A minibinder for a GLPGLI family protein

An exposed β-strand poses a particular problem of recognition. Its backbone offers hydrogen bonds that almost any other strand could satisfy, so a binder must find its specificity in the surrounding mixture of hydrophobic and charged side chains. The site here belongs to a GLPGLI family protein from Flavobacteriia.

Target sequence: MKNIFFLLLPLITFSQEKSVLITYKVLYNTELPTTKNGYLYVSSNQKKTVYITEKIGNTEENEDYEVDITVRLSSGEKGYNFFDYENDILTTKDDILKESKLIKEKIPDFKWKLLEESKIINDIRLNKATCYFRGRNYIAWYSTDTAIKAGPWKFQGLPGLIYEIYDETKRYNWFLQQVKSTSYDFNSKDLKYNNQEIISIREYADLKFNGKGLDPKTLTRLPRGAKVVSQKSFRTGFEIKFEWEEETKEN

Starting minibinder, 69 residues: SRRYLLEANAEEFDLAGTTKDLIEVMKKAAGDDEPLQAFLGQPNIEVELLGVSISDEGLPDVKYRLTPV

In silico complex, binder last:
Amino acid sequence: MKNIFFLLLPLITFSQEKSVLITYKVLYNTELPTTKNGYLYVSSNQKKTVYITEKIGNTEENEDYEVDITVRLSSGEKGYNFFDYENDILTTKDDILKESKLIKEKIPDFKWKLLEESKIINDIRLNKATCYFRGRNYIAWYSTDTAIKAGPWKFQGLPGLIYEIYDETKRYNWFLQQVKSTSYDFNSKDLKYNNQEIISIREYADLKFNGKGLDPKTLTRLPRGAKVVSQKSFRTGFEIKFEWEEETKEN
Amino acid sequence: SRRYLLEANAEEFDLAGTTKDLIEVMKKAAGDDEPLQAFLGQPNIEVELLGVSISDEGLPDVKYRLTPV
């Protein structure tokens, strides 16, 4: 009888049209180190989330006489990860080379290993979990102090809010910066696209790694003297090995 | 060297364009970055195409070196 009233109070305080915005600082420790913002919207009933990452971040400033400029070619559209937990669908909007596509998949199961290790950051107890997902080992630090169960990018399935998550090499890092109440339209036209090609996660992997990867013709008119820098000894990015590729090695 | 990452719309970017056109695209993409705008505003800049690659995010990256003359 005591716990029933306590559980109802949190549910009453969440408006059905209100959402929570969680802002992450995202650090890419790649060959071109950058810092980006990530924005995670969580619906009041937590049945939908949308994560939006800036395509271009800030680079580290170096003092010099010469300037190196990298021009990144994009569709000009923001990417996102949209979770629909009622239908068990993850929809990702991302550019492949120069074209924006929608990728649909069943919500991934991260098979989290919950560890007993904890730490305190700014008076918040964070519990440790680990997983292997699509070619990378991740370490997550999450809090159960709130009812929110969410994480950046595709990360979900922990019994709390992810405050920190990074791969074991610390190449890709997410740090929670802010949690605030907001309003968000999960039925927005920005999340519904009639004109974009819809592909499967398997088609996405094939396009990114096995098809038209670094093909000079995909850059339209390659200038005289331009060189394509090879990356082909192994894959890069967040998702470098997929579930169906793990089973192939066993055979 | 000082390193910048700029975004350009693929439909608006001409890899075979002139140096003048390239600098104008870079100025547009640089926005309110005052140090970069001041650098790009110099009268004589050599531009060397260092190469092209695919970023970790799967986007085409075109790398240039700019040297004041």
């Amino acid at each position: 009888m005591k716990n029933i009233f306590f559980l109802l109070l949190p549910l009453i305080t969440f408006s059905q049209e209100k959402s929570v915005l969680i802002t992450y600082k995202v650090l890419y420790n790649t060959e071109l180190p950058t810092t980006k913002n990530g924005y995670l919207y969580v619906s009041s009933n937590q049945k939908k989330t949308v994560y939006i990452t800036e395509k271009i971040g800030n680079t580290e400033e170096n003092e010099d006489y010469e300037v190196d400029i990298t021009v990144r070619l994009s569709s000009g559209e923001k990417g996102y990860n949209f979770f629909d937990y009622e239908n068990d669908i993850l929809t990702t909007k991302d550019d492949i080379l120069k074209e924006s596509k929608l990728i649909k998949e069943k919500i991934p199961d991260f098979k989290w290993k919950l560890l007993e290790e904890s730490k305190i950051i700014n008076d918040i107890r964070l519990n440790k979990a680990t997983c292997y997902f699509r070619g990378r080992n991740y370490i997550a630090w999450y809090s159960t102090d709130t009812a929110i169960k969410a994480g950046p990018w595709k990360f979900q399935g922990l019994p709390g809010l992810i405050y920190e998550i990074y791969d074991e090499t610390k190449r890709y890092n997410w740090f929670l910066q802010q949690v605030k109440s907001t309003s968000y339209d999960f039925n927005s036209k920005d999340l519904k696209y009639n004109n974009q090609e819809i592909i499967s996660i398997r088609e996405y992997a094939d396009l990114k790694f096995n098809g038209k990867g670094l093909d000079p013709k995909t850059l339209t008119r390659l200038p005289r003297g331009a060189k394509v820098v090879s990356q082909k000894s192994f894959r890069t990015g967040f998702e470098i090995k997929f579930e169906w590729e793990e089973e192939t090695k066993e055979n | 060297s000082r390193r910048y990452l700029l975004e350009a719309n693929a439909e608006e970017f001409d890899l075979a364009g002139t140096t003048k056109d390239l600098i104008e695209v870079m100025k547009k993409a640089a926005g309110d970055d005052e140090p970069l705008q001041a650098f790009l505003g110099q009268p004589n800049i050599e531009v060397e195409l260092l190469g092209v690659s695919i970023s970790d995010e799967g986007l085409p990256d075109v790398k240039y070196r700019l040297t004041p003359v």

All structures and binding outcomes described here are computed predictions, not measurements. Each round alters the baseline, the best design so far, and its substitutions are carried forward only if it ranks higher.

Round 1 combines L40V and Y64I. Binder Leu40 grazes target Ile69, while binder Tyr64 pairs its backbone with that residue and rests against target Val71. The ranking is essentially unchanged. Val40 has no steady contact and Ile64 keeps only the backbone pairing, suggesting that the ring is dispensable in this pose.

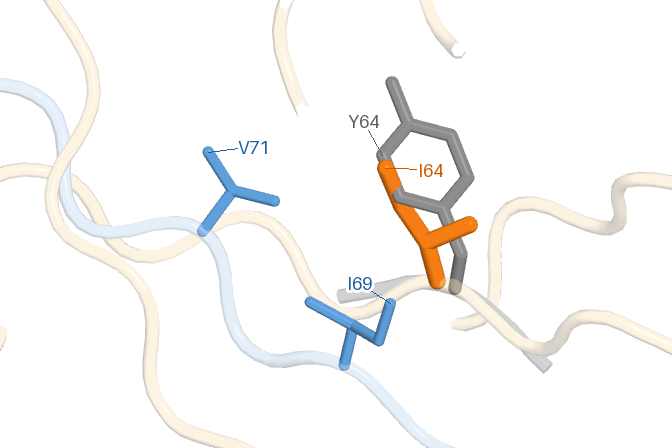
Y64I beside target Ile69 and Val71, with the old side chain gray, the new one orange and target residues blue. Dashes in these pictures mark polar contacts in a single prediction; the text counts only contacts that most of the models share.

Round 2 makes Y4G and E7T in the first helix. Binder Tyr4 lies against target Val67 and forms backbone hydrogen bonds with Asp68 and Thr70; binder Glu7 hydrogen-bonds to target Ser74. The pair is predicted to be tolerated, without gain. Thr7 makes only glancing contacts, but Gly4 retains the backbone bonds, which may matter more than either side chain.

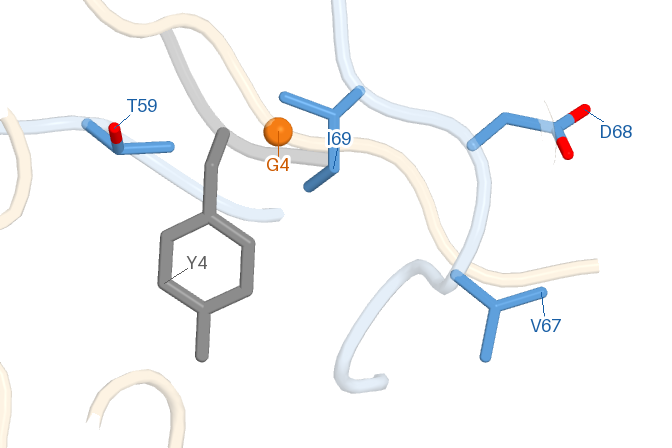
Y4G with target Thr59, Val67, Asp68 and Ile69.

Round 3 places L66V and P68R in the second strand. Binder Leu66 pairs with target Val67 and touches Ile69, and binder Pro68 leans on target Tyr65. The modelled interface improves, and this becomes the baseline. Val66 preserves the leucine's contacts, while Arg68 adds a backbone hydrogen bond to target Tyr65. Proline lacks an amide hydrogen, so replacing it plausibly extends the strand pairing, although neither substitution is tested alone.

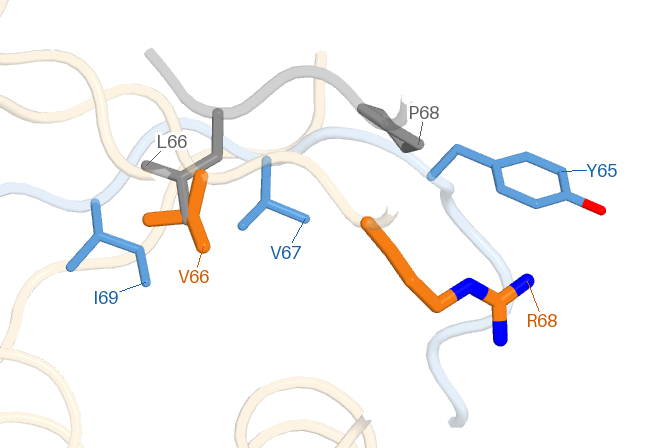
L66V and P68R with target Tyr65, Val67 and Ile69.

Round 4 tests S55Q and V66E, at binder positions touching target Arg72 and Ile69 respectively. The variant ranks far lower. Gln55 only brushes the target, and Glu66 keeps its backbone pairing but leaves target Ile69. A carboxylate probably suits this hydrophobic patch on an acidic strand poorly, though the glutamine may contribute.

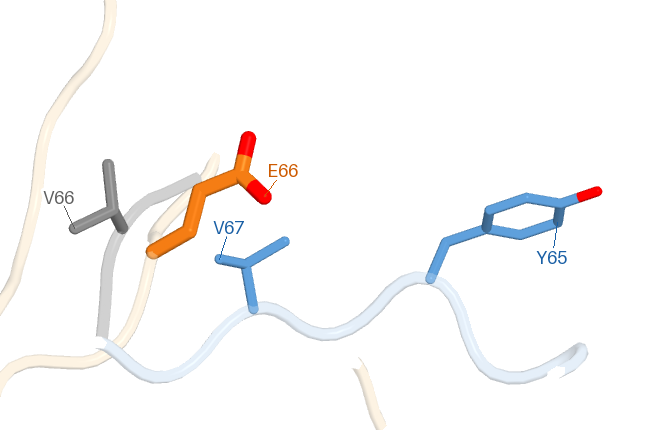
V66E with target Tyr65 and Val67, the old binder superposed on the new pose.

Round 5 introduces N9F and D33N. Binder Asn9 meets target Gly76, and binder Asp33 skims target Asn58. Together they are predicted to destabilize the complex greatly. Phe9 still meets the glycine, Asn33 has no steady partner, and binder Asp14 loses its salt bridge to target Arg221. The local contacts do not explain so large an effect.

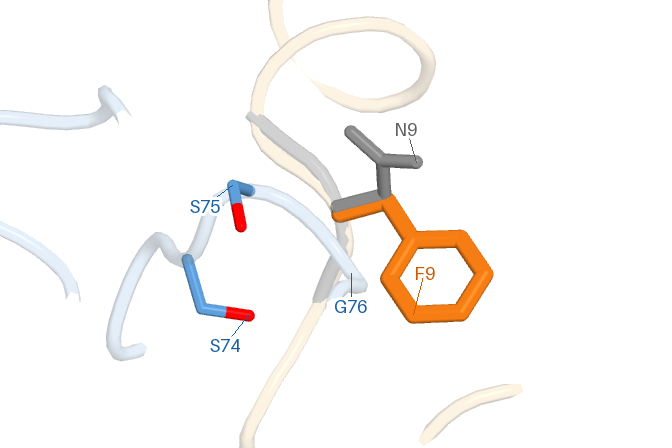
N9F with target Ser74, Ser75 and Gly76.

Round 6 combines Y4S and L49I. Binder Tyr4 touches target Val67 and Ile69 and hydrogen-bonds to Asn62, Asp68 and Thr70; binder Leu49 sits against target Pro223 and Ala226. The variant ranks far higher and becomes the baseline. Ile49 keeps the same partners, Ser4 has no steady contact, and the pose shifts, bringing binder Leu6 onto target Gly213 and binder Glu12 and Phe13 onto target Lys98. Removing the tyrosine may permit this arrangement, but glycine there brought no gain in round 2, so loss of the ring seems an incomplete explanation.

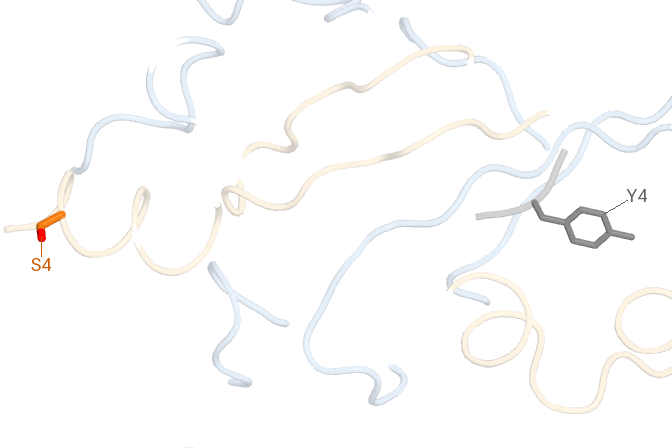
Y4S, the old binder superposed on the new pose, with no target residue near enough to draw.

Round 7 makes S53I and Y64V. Binder Ser53 contacts target Leu32, and binder Tyr64 still covers target Val71. The modelled interface deteriorates sharply. The pose shifts, Ile53 leaves the leucine, and Val64 keeps only its backbone pairing. Since isoleucine was tolerated at position 64 earlier, either S53I is costly or the present pose is more demanding of that side chain.

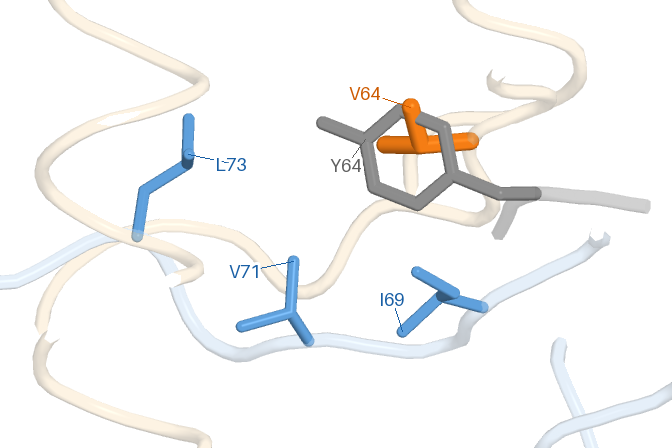
Y64V with target Ile69, Val71 and Leu73.

Round 8 tests R3N and S55Q. Binder Arg3 has no steady target contact, and binder Ser55 only grazes target Arg72. By the model, the variant is far less likely to bind. No reliable pose emerges, and such sparse contacts offer no explanation, although S55Q also accompanied the drop in round 4.

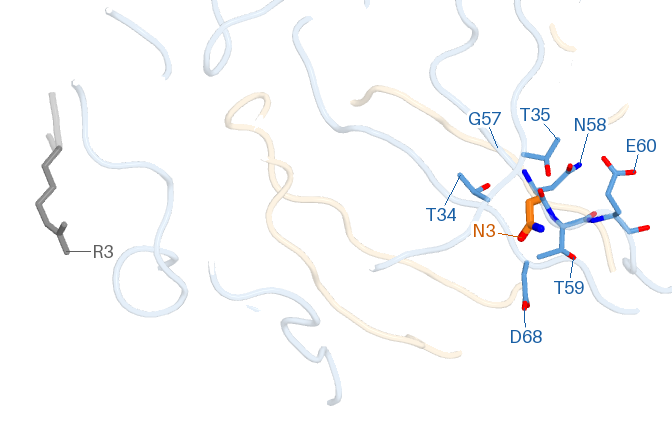
R3N superposed on the baseline pose, near target Thr34, Asn58, Glu60 and Asp68.

Round 9 introduces E57R and D61Y. Both acidic binder residues form salt bridges with target Arg72, and Glu57 also bridges to target Lys208 and hydrogen-bonds to Tyr204. The pair is predicted to be severely damaging. The binder cannot be placed confidently, probably because two carboxylates are lost and a positive charge now faces basic side chains.

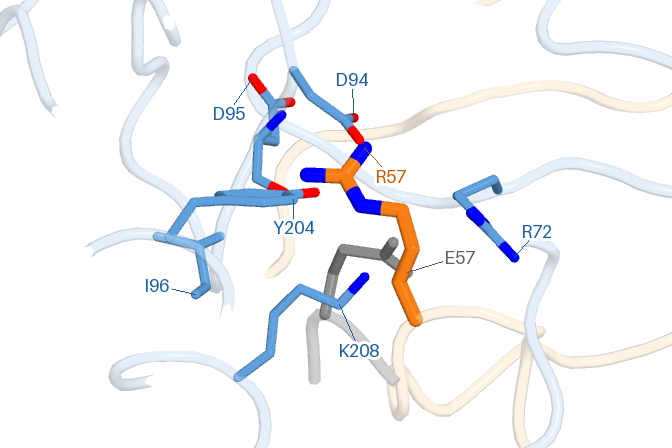
E57R superposed on the baseline pose, near target Arg72, Asp94, Tyr204 and Lys208.

Round 10 makes N9I and L15K, where the binder touches target Leu97 and Leu222 respectively. This design ranks much lower. In a shifted pose, Ile9 takes over target Leu222 and Lys15 lies near target Lys98. Exchanging a hydrophobic contact for charge repulsion is a likely cost.

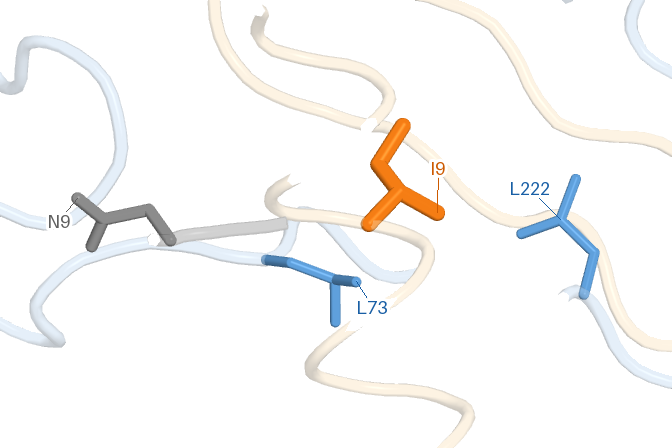
N9I with target Leu73 and Leu222, the old binder superposed on the new pose.

Round 11 combines E7R and P60T. Binder Glu7 now lacks a steady partner, whereas binder Pro60 nestles against target Leu73 and shares a backbone hydrogen bond with it. Binding becomes far less likely, by the model. No dependable pose is found; proline's rigidity may help align the second strand, though the charge reversal could also matter.

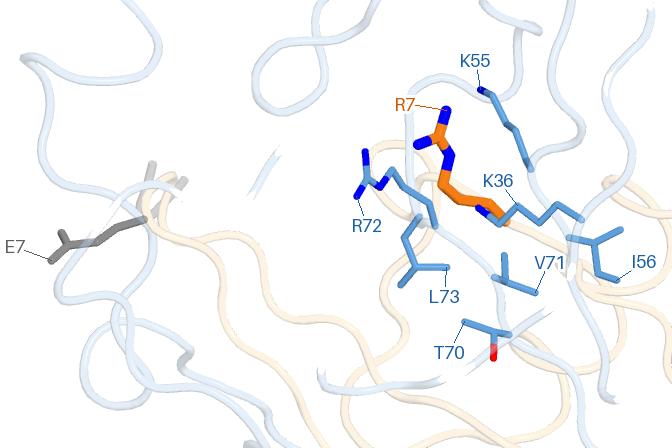
E7R superposed on the baseline pose, near target Lys36, Lys55 and Arg72.

Round 12 tests L6E and E12L. Binder Leu6 rests on target Gly213 and Leu214, and binder Glu12 on target Lys98. The prediction is a strongly destabilized complex. Glu6 merely brushes target Asp215, Leu12 moves to target Leu73, and binder Phe13 loses target Leu73 and Lys98. The exchange appears to disrupt the helix's match to the hydrophobic and charged patches opposite.

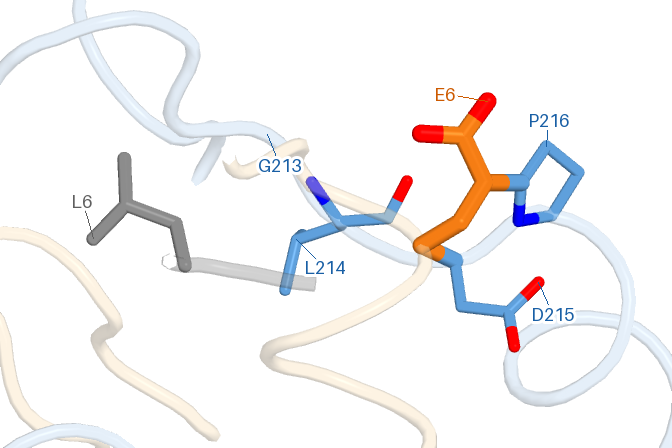
L6E with target Gly213, Leu214 and Asp215, the old binder superposed on the new pose.

Round 13 introduces N9L and D56E. Binder Asn9 touches target Leu97, while binder Asp56 hydrogen-bonds to the backbone of target Thr236 and Gly237. The modelled interface deteriorates markedly. Leu9 barely reaches target Thr218, and Glu56 leaves its loop partners for target Tyr28, Tyr172 and a salt bridge with Arg72. An extra methylene may be too much for the original hydrogen-bond geometry.

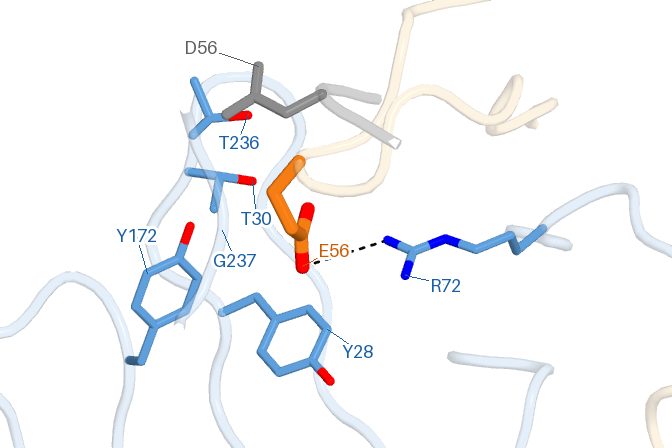
D56E with target Tyr28, Arg72, Tyr172, Thr236 and Gly237, the old binder superposed on the new pose.

Round 14 makes E57L and R68E. Binder Glu57 bridges target Arg72 and Lys208, and binder Arg68 pairs with target Tyr65. The variant ranks far below the baseline. Its pose is uncertain. As in round 9, losing the salt bridges is a plausible cause, and the new carboxylate beside an acidic target segment may add to it.

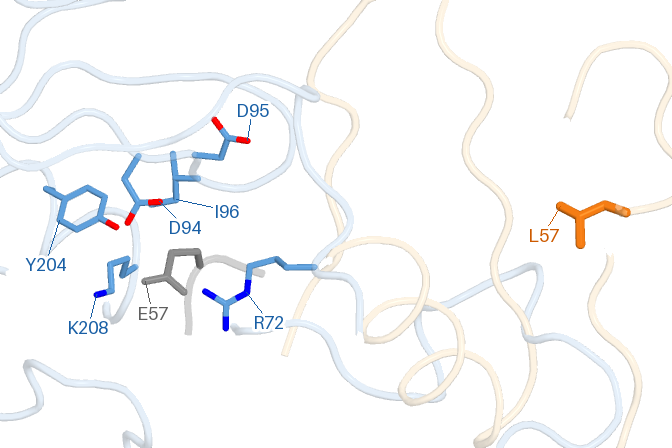
E57L superposed on the baseline pose, near target Arg72, Tyr204 and Lys208.

Round 15 combines F13H and V66F. Binder Phe13 contacts target Leu73, Ser74 and Lys98, and binder Val66 pairs with target Val67. These substitutions are predicted to be highly damaging. The pose shifts and His13 makes no steady contact, while Phe66 keeps its pairing and reaches target Ile69. The more polar histidine probably cannot replace the phenyl ring's packing, though bulk at position 66 may contribute.

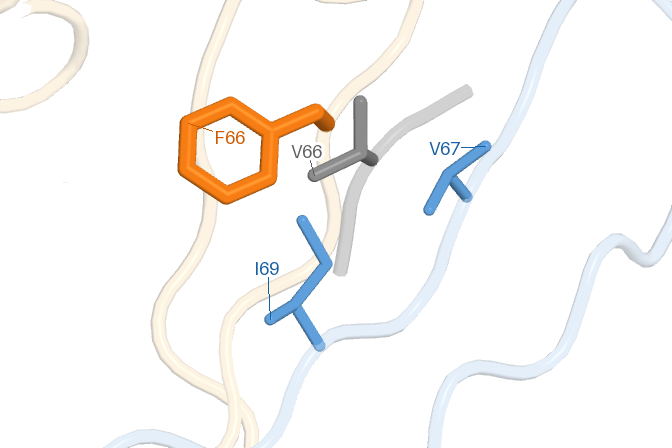
V66F with target Val67 and Ile69.

Round 16 tests N9W and R68K, at binder positions facing target Leu97 and Tyr65 respectively. The ranking falls steeply. Lys68 retains the backbone bond, but Trp9 finds no steady partner, and binder Ala29 and Leu36 lose target Ile56. Every replacement of Asn9 so far is larger and more hydrophobic, hinting at a preference for a small polar residue, although none is tested alone.

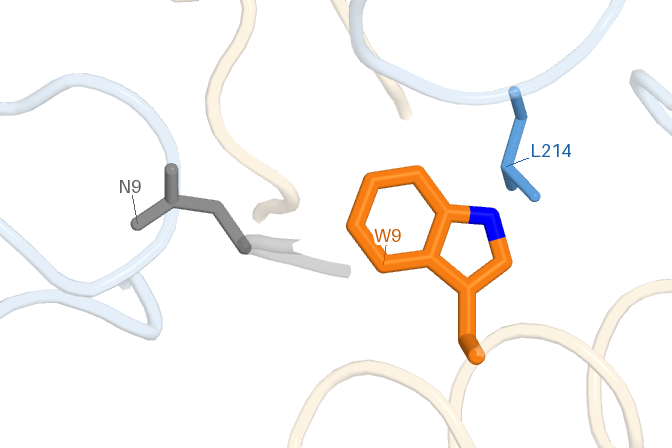
N9W with target Leu214, the old binder superposed on the new pose.

Round 17 introduces R2Q and D14N, at binder positions that only skim target Gly211 and Arg221 respectively. The model finds this variant much less likely to bind. It yields no trustworthy pose, a result these slight contacts do not explain.

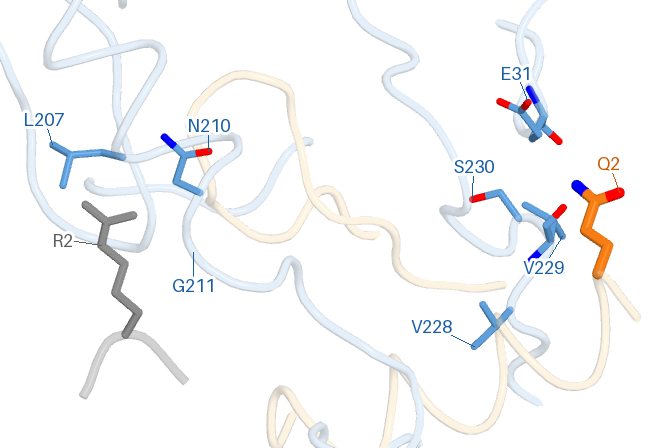
R2Q superposed on the baseline pose, near target Glu31, Asn210 and Gly211.

The best design overall comes from round 6 and carries Y4S, L49I, L66V and P68R. It ranks far higher than the start, and its interface is predicted with confidence.

Final sequence: SRRSLLEANAEEFDLAGTTKDLIEVMKKAAGDDEPLQAFLGQPNIEVEILGVSISDEGLPDVKYRVTRV

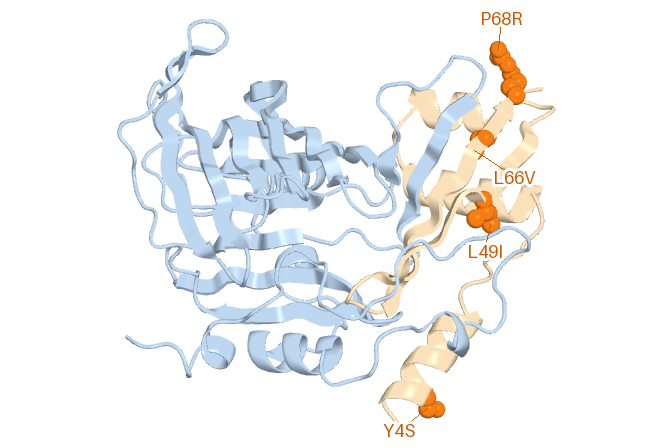
The final complex, with the target pale blue, the binder pale orange and side chains that differ from the start as orange spheres.

The predictions favor a binder whose positions 60, 62, 64, 66 and 68 pair with the target backbone from Leu73 to Tyr65, ideally with proline at 60, a modest aliphatic side chain at 66 and a free amide hydrogen at 68. Binder Val52 adds a second pairing with target Lys227 and Val229. Around this framework they favor hydrophobic binder residues: Leu6 against target Leu214, Phe13 against Leu73, Leu15 against Leu222 and Ile49 against Pro223. They also favor a short carboxylate at binder position 56 for the target loop at Thr236, acids at 57 and 61 for target Arg72, with 57 also reaching Lys208, and small polar residues at binder positions 4, 9, 53 and 55.

Because the substitutions come in pairs, each preference is an inference. On that footing, the predictions argue against placing charge at the hydrophobic positions, removing the paired acids, enlarging Asn9, or assuming that a residue with little target contact is free to change.